The target is a TubC N-terminal docking domain-containing protein from Halobacillus.

Target sequence: MSAGEIIRLVENEGCSLEAMNGRLKITQGERLDPSLVEWVKKNKAEIVAVLNRDKEAQGIGFLVGLYGSIYMQSLGKRSHVYLEDMSEWWELRRETYTETASYSKILAKGTFPDVLQRASSYFNYIKGVSA

Starting minibinder: MKFRIFLFRDGGKKRAYIISPTAVLDIYAPKYGIEIIFYSIDSDKPQLYKLPFPDDNVSEEDLVKIAKKFLEKKGYSDFYLFK

Predicted complex (target, then binder):
């Protein structure tokens, strides 16, 4: 069971996980099935890593997807930016919708830190900070 | 018509953002029911809806069903949601 799946199962029970300084807290953890608590304990390091990664993405404006290690930020009604784990690379892409079609443009591929930095630069560019 | 559904976490609660060229739904599931903010291309102002929900824990499937029912009530008939 992946760390992302464990986090999702915990949250489906109405609980939450929080990482602070490498430590892991389960809010309302008494509601969880004991076997799920044991899976959290066995996978603590991986869960902390995912929660920290989520926090980094949130720090530049991404929403944290529930499935598949994906992040999204809306640029407007018709255009959105996704940061997604494609298994062998992280992909930053922009999707734009028209009345008849959707268009996808890959902005970057690479490691999570590299692609996140490219996302940060892209968001600063579209805000006009460099203009 | 296609609506992209993005299910996301927000402080241990689930939210859904449903997106098309003409409408956006922001669905939030607090303990007491469901809150929906509806943005339409035909309106200058968002519309807020508060709906009852019988459980204190909204599932992912519940959010999808709520989104579909809301869009149907708004007159959308030939649509589907995709992730």

All structures and binding outcomes here are computed predictions, with none measured experimentally.

## Candidate 1: P21V

With P21V, the candidate scores far below the starting design. The binder's Pro21 sits in a loop against target Tyr97 and Thr98. Branched valine may suit this loop poorly, but the variant has no reliable modelled complex in which to check.

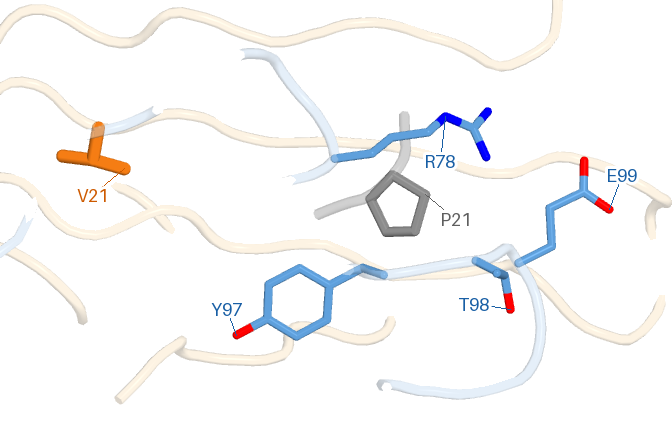
P21V overlaid on the earlier design's pose near target Tyr97 and Thr98, with the old side chain gray, the new one orange and target residues blue. The close-ups each come from a single predicted structure, whose polar contacts are dashed; the description keeps to bonds found in a majority of the models.

## Candidate 2: F6Y and Y39W

F6Y with Y39W is predicted to be highly beneficial, and both swaps are carried forward. In the binder's first strand, Phe6 lay against target Leu63, Val64, Gly65, Tyr71 and Met72. Tyr6 instead meets target Tyr82, while binder Phe8 picks up Gly65 and Met72.

In the fourth strand, Trp39 reaches target Lys77, where Tyr39 had no consistent partner. The larger ring may cover the lysine's hydrocarbon stem, though neither swap can be credited separately.

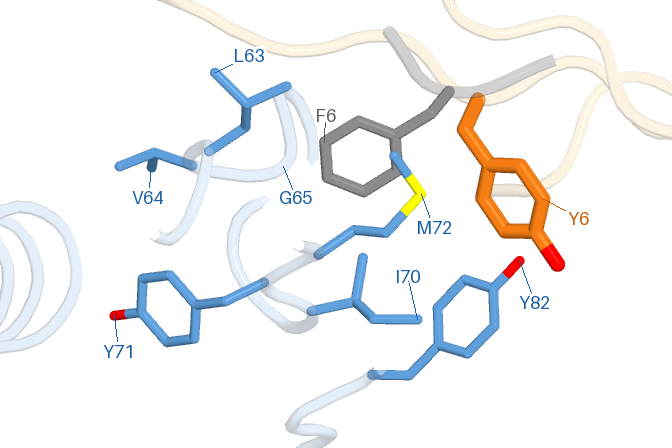
F6Y with target Leu63, Val64, Gly65, Met72 and Tyr82.

## Candidate 3: K14T and W39D

Combining K14T and W39D gives what is expected to be a much weaker binder. Binder Lys14, in the second strand, only grazed the target, while Trp39 rested on target Lys77. Aspartate could attract that lysine but lacks the ring's broad surface. No dependable complex emerges, so the cause stays uncertain.

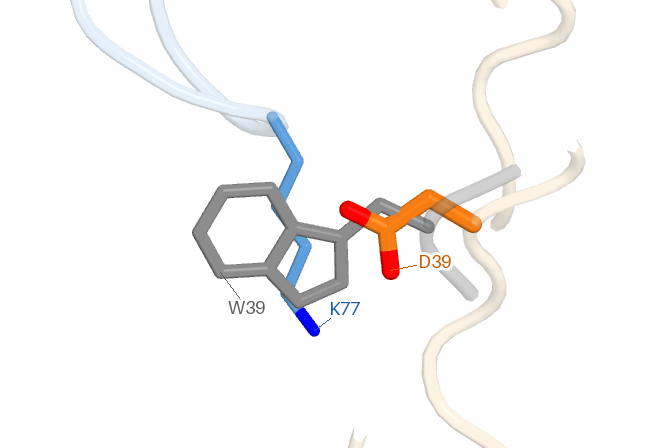
W39D beside target Lys77.

## Candidate 4: P21N

The modelled interface improves with P21N, making this the best design so far. Binder Asn21 keeps proline's contact with target Tyr97, adds packing against target Glu99 and hydrogen-bonds to that residue's backbone. A small polar side chain plausibly suits this spot because it can satisfy an exposed backbone group in the target's loop.

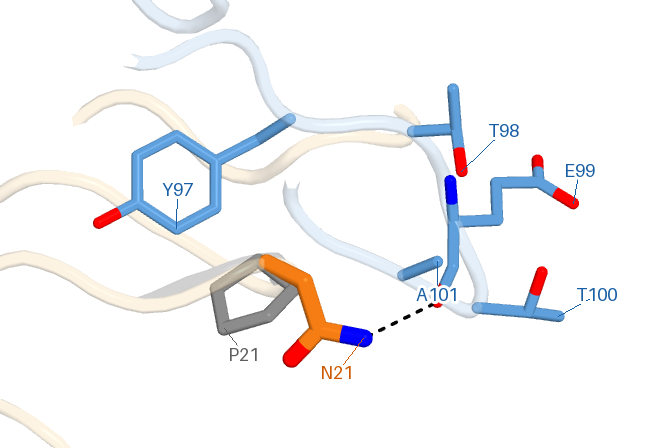
P21N with target Tyr97 and Glu99.

## Candidate 5: V24Y and E60P

V24Y plus E60P scores below the best design so far. In the binder's third strand, Tyr24 keeps valine's contacts with target Lys77 and His80 and adds a hydrogen bond to target Ser74. In the binder's helix, Pro60 still touches target Leu66 but gives up glutamate's salt bridge to target Arg8 and hydrogen bond to target Tyr67. Those losses may outweigh the gain.

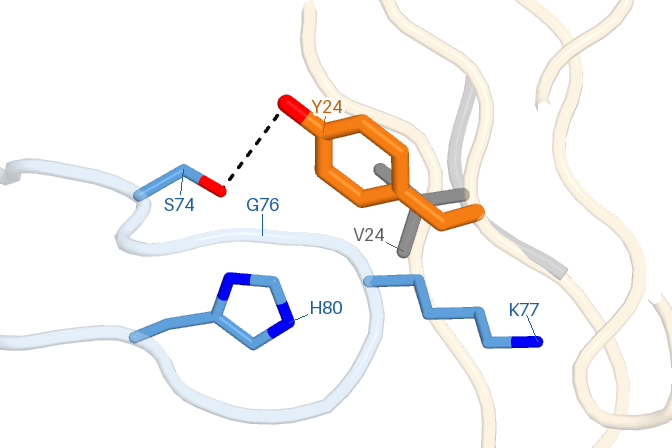
V24Y with target Ser74, Lys77 and His80.

## Candidate 6: R9K

R9K is predicted to be strongly deleterious. Arg9, on the binder's first strand, forms salt bridges with target Glu11 and Asp54 and lies against target Ile7. Lysine keeps the Glu11 bridge and the backbone hydrogen bond to target Val64, but loses Asp54 and Ile7. Arginine's longer reach and broad guanidinium group probably let it span both acids.

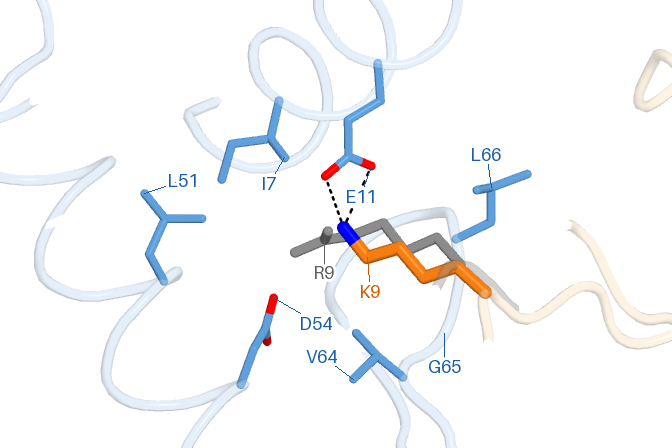
R9K with target Ile7, Glu11 and Asp54.

## Candidate 7: R9K and S43D

With R9K and S43D, the modelled interface deteriorates sharply. Binder Lys9 again misses target Asp54 and Ile7. Loop residue 43 hydrogen-bonds to target Lys77 through its own backbone as either serine or aspartate, and the added negative charge brings no evident rescue.

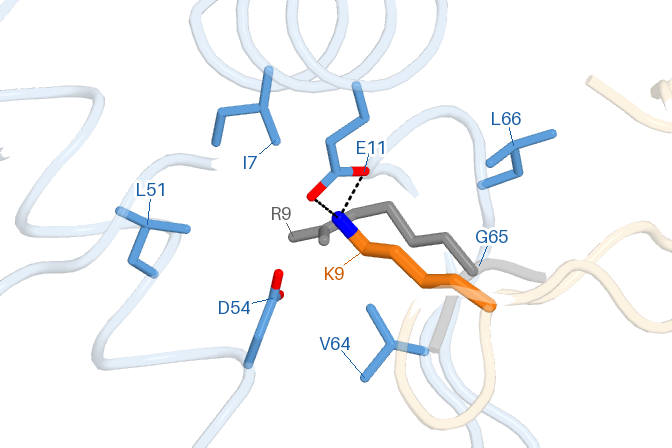
R9K near target Glu11, Asp54 and Val64.

## Candidate 8: I19V and V24Y

I19V with V24Y is predicted to be neutral, and neither is kept. In the binder's second strand, the smaller Val19 still reaches target His80 and Tyr97, while Tyr24 again hydrogen-bonds to target Ser74. Since tyrosine is tolerated here, E60P looks the likelier cause of the decline in candidate 5.

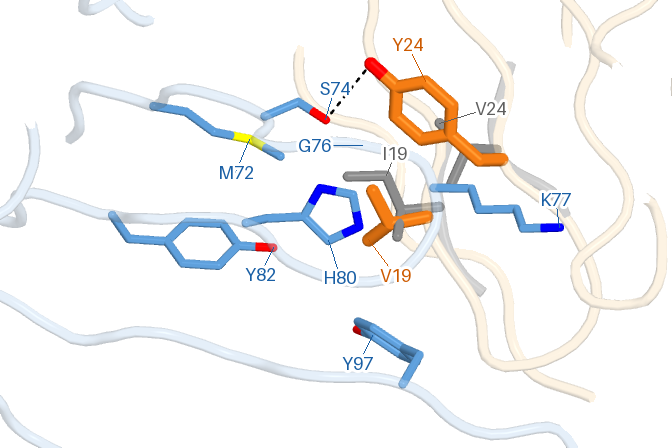
I19V and V24Y with target Ser74, Lys77, His80 and Tyr97.

## Candidate 9: R9K and V24Y

Pairing R9K with V24Y yields a candidate that scores far below the best design so far. Binder Lys9 loses target Asp54, Ile7 and Leu66. Tyr24 now touches only target His80, so its bond to Ser74 seems to depend on the surrounding pose.

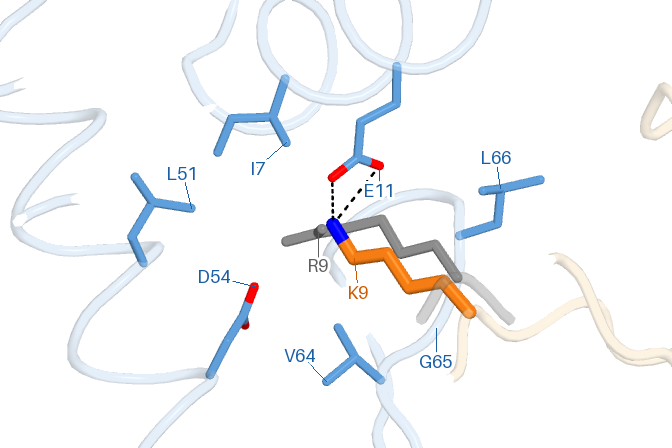
R9K with target Ile7, Asp54 and Leu66.

## Candidate 10: R9K and S59V

The design carrying R9K and S59V is expected to be a far weaker binder. Binder Ser59, in a loop, had no lasting target contact, and valine merely brushes target Asn12. That appears to do little to offset Lys9's separation from target Asp54 and Ile7.

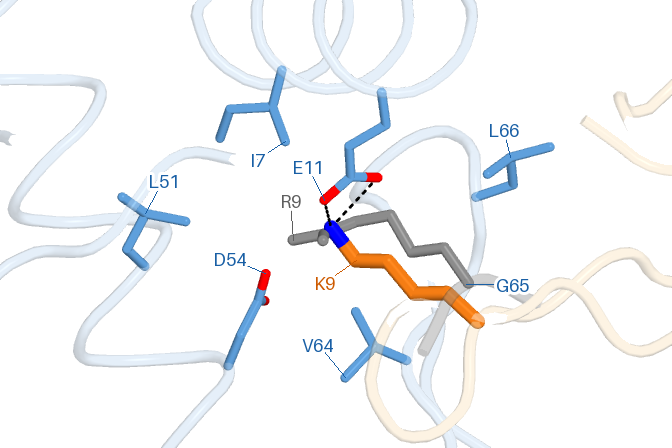
R9K among target Ile7, Glu11, Asp54 and Val64.

## Candidate 11: I19V and N57K

I19V together with N57K is predicted to be very deleterious. Binder Val19 retains target His80 and Tyr97, and loop residue Lys57 gains a hydrogen bond to the backbone of target Asn12, which asparagine only grazed. Binder Arg4 also comes near the like-charged target Arg93, but the contacts don't explain so large a drop. Candidate 8 tolerated I19V, which casts suspicion on N57K or the combination.

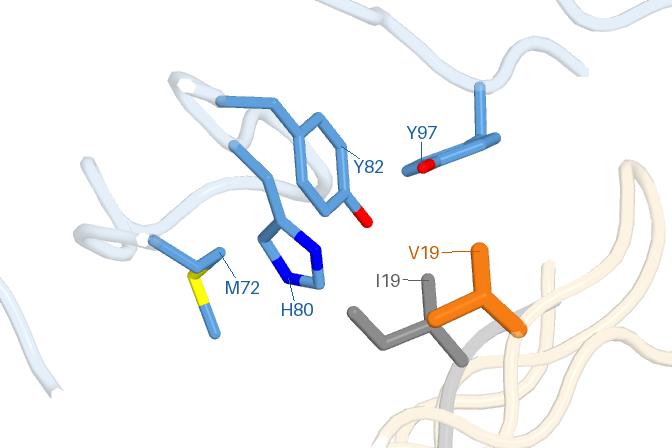
I19V with target His80 and Tyr97.

## Candidate 12: R15Q and D42G

The modelled interface deteriorates with R15Q and D42G. In the binder's second strand, Arg15 lay against target Leu63, which the shorter glutamine scarcely reaches. Gly42 removes a negative charge near target Glu99, which should help, but makes no stable contact and may loosen its loop. Either swap could be responsible.

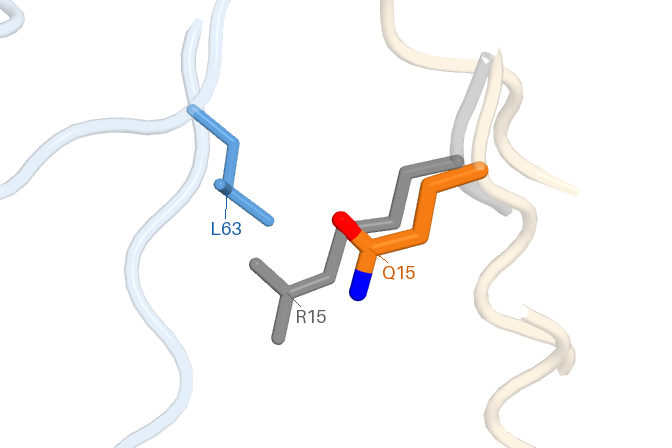
R15Q beside target Leu63.

## Candidate 13: N21W and K83F

N21W plus K83F scores far below the best design so far, and the complex cannot be modelled with confidence. Tryptophan may be too bulky to replace binder Asn21 against target Tyr97 and Glu99. The binder's terminal Lys83, which rested on target Tyr67, changes too, so the effects cannot be separated.

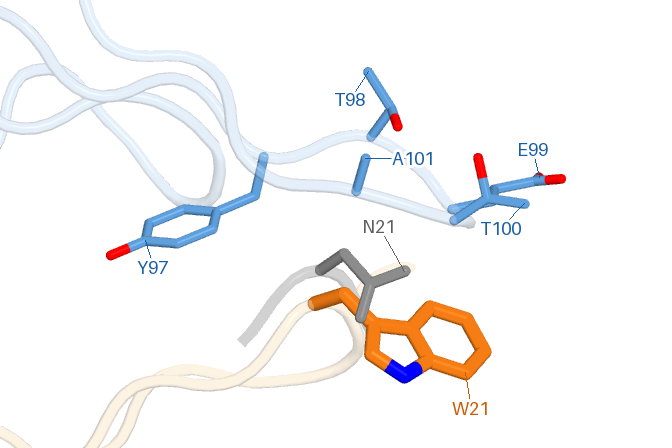
N21W with target Tyr97 and Glu99.

## Candidate 14: F8L

F8L is expected to give a weaker binder. Leu8, on the binder's first strand, keeps target Leu63, Val64 and Met72 but loses Gly65. Glycine leaves the backbone exposed, and a flat ring probably covers it better than a branched chain does. Binder Glu60 also loses its hydrogen bond to target Tyr67.

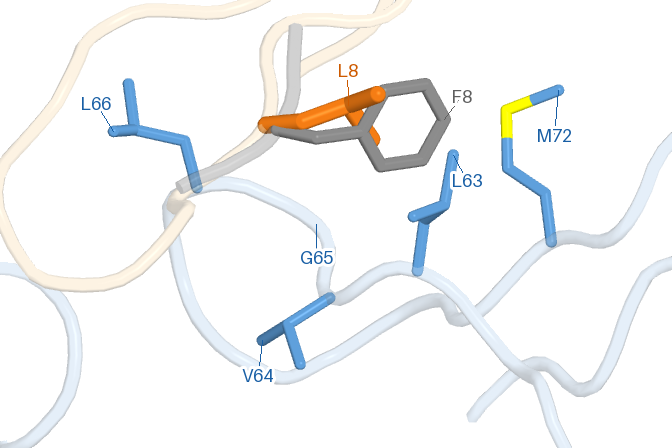
F8L with target Leu63, Val64, Gly65 and Met72.

## Candidate 15: F8L and N21P

When F8L is joined by N21P, the modelled interface deteriorates greatly. Binder Leu8 again misses target Gly65, and Pro21 keeps target Tyr97 but loses both packing and hydrogen bonding at Glu99. The drop exceeds that of F8L alone, supporting the value of Asn21.

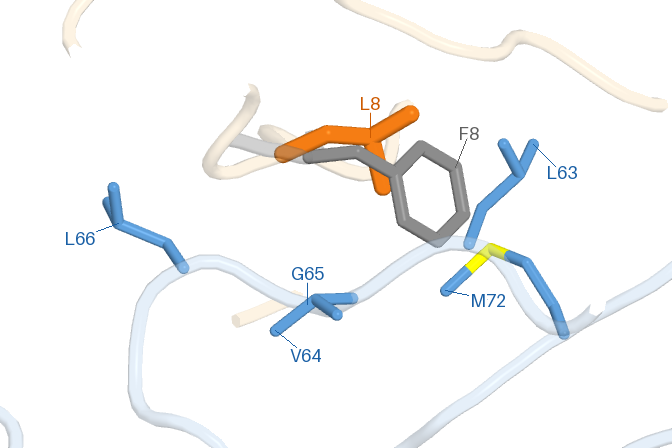
F8L near target Leu63, Gly65 and Met72.

## Candidate 16: L25I

L25I scores about level with the best design so far and is not adopted. Neither side chain at this third-strand binder position holds a target contact, so exchanging similar hydrophobic residues probably matters little.

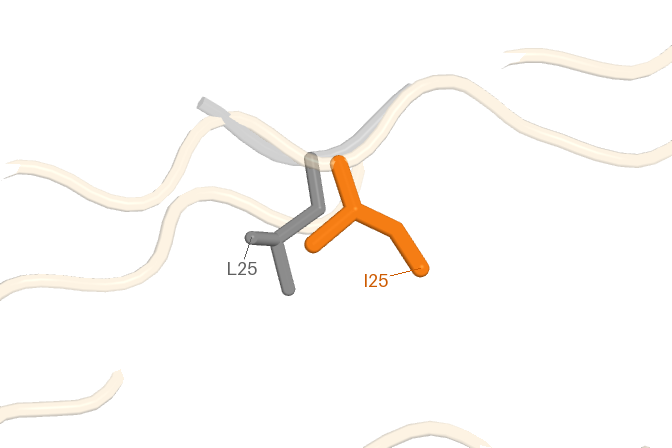
L25I, with no target residue close enough to draw.

## Candidate 17: R9K and N21P

The combination of R9K and N21P is predicted to be severely deleterious. Binder Lys9 gives up target Asp54 and Ile7, while Pro21 trades target Tyr97 and Glu99 for Ala101. Polar links are lost at two separate sites, and both losses probably contribute.

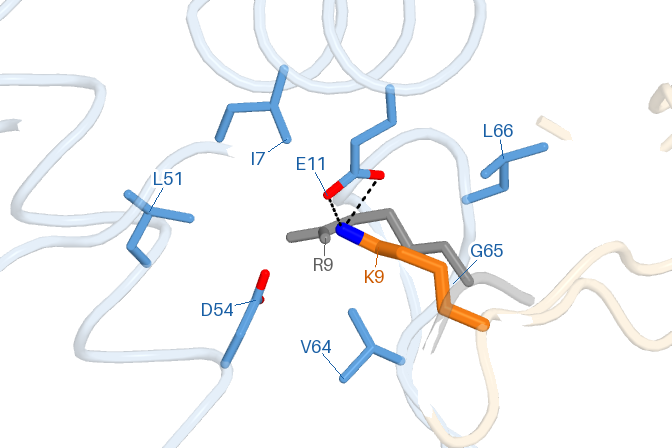
R9K with target Ile7, Glu11, Asp54 and Leu66.

## Candidate 18: F8R and S43L

With F8R and S43L, the candidate is expected to be a much weaker binder, and no trustworthy pose is found. Binder Arg8 would bring a charge onto the nonpolar patch at target Leu63, Val64 and Met72. That is a plausible cause, although replacing binder Ser43, whose backbone bonds to target Lys77, may also matter.

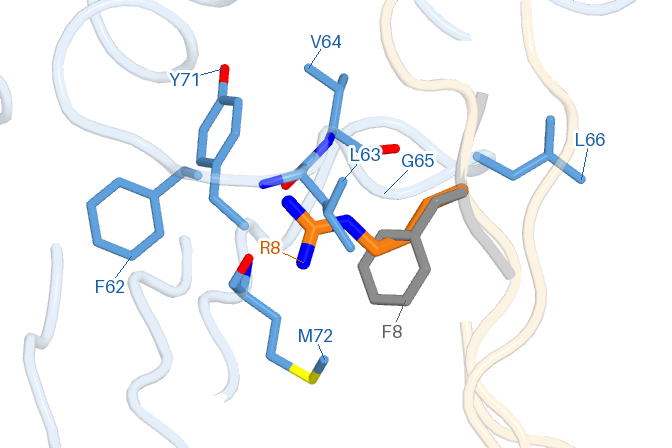
F8R overlaid on the earlier design's pose, with target Leu63, Val64, Gly65 and Met72.

## What the predictions favor

The overall best is candidate 4, carrying F6Y, Y39W and P21N. It scores far above the starting design and has a confidently modelled interface.

Final sequence: MKFRIYLFRDGGKKRAYIISNTAVLDIYAPKYGIEIIFWSIDSDKPQLYKLPFPDDNVSEEDLVKIAKKFLEKKGYSDFYLFK

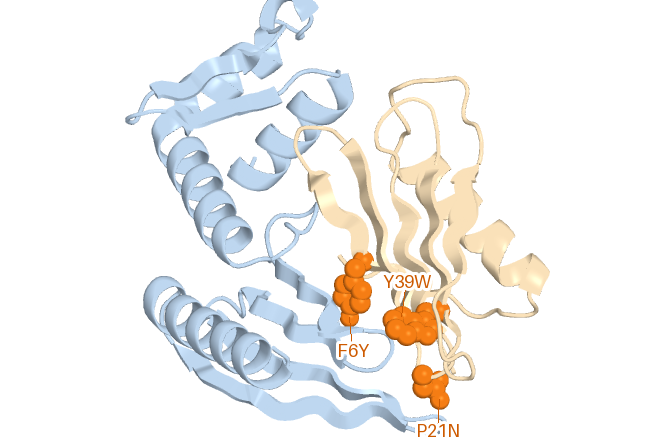
The final complex, with the target pale blue, the binder pale orange and side chains that differ from the start as orange spheres.

The predictions favor a binder strand that pairs backbone to backbone with target Val64 and Leu66, through binder Arg9 and Leu7. Position 9 wants arginine, bridging target Glu11 and Asp54, and every candidate with lysine there scores far lower. Position 8 prefers an aromatic ring over the target's Leu63 to Gly65 stretch and Met72. Position 21 does best with the small, polar asparagine, which bonds to the backbone of target Glu99.

Tyr6 against target Tyr82 and Trp39 against target Lys77 are favored as a pair. Binder Glu60 seems worth keeping for its links to target Arg8 and Tyr67, while positions 19, 24 and 25 show some tolerance without any gain.

The predictions argue against lysine at 9, leucine at 8, and valine or proline at 21. With less certainty, because other swaps came along, they also disfavor charge at 8, bulk at 21, aspartate at 39, lysine at 57 and proline at 60.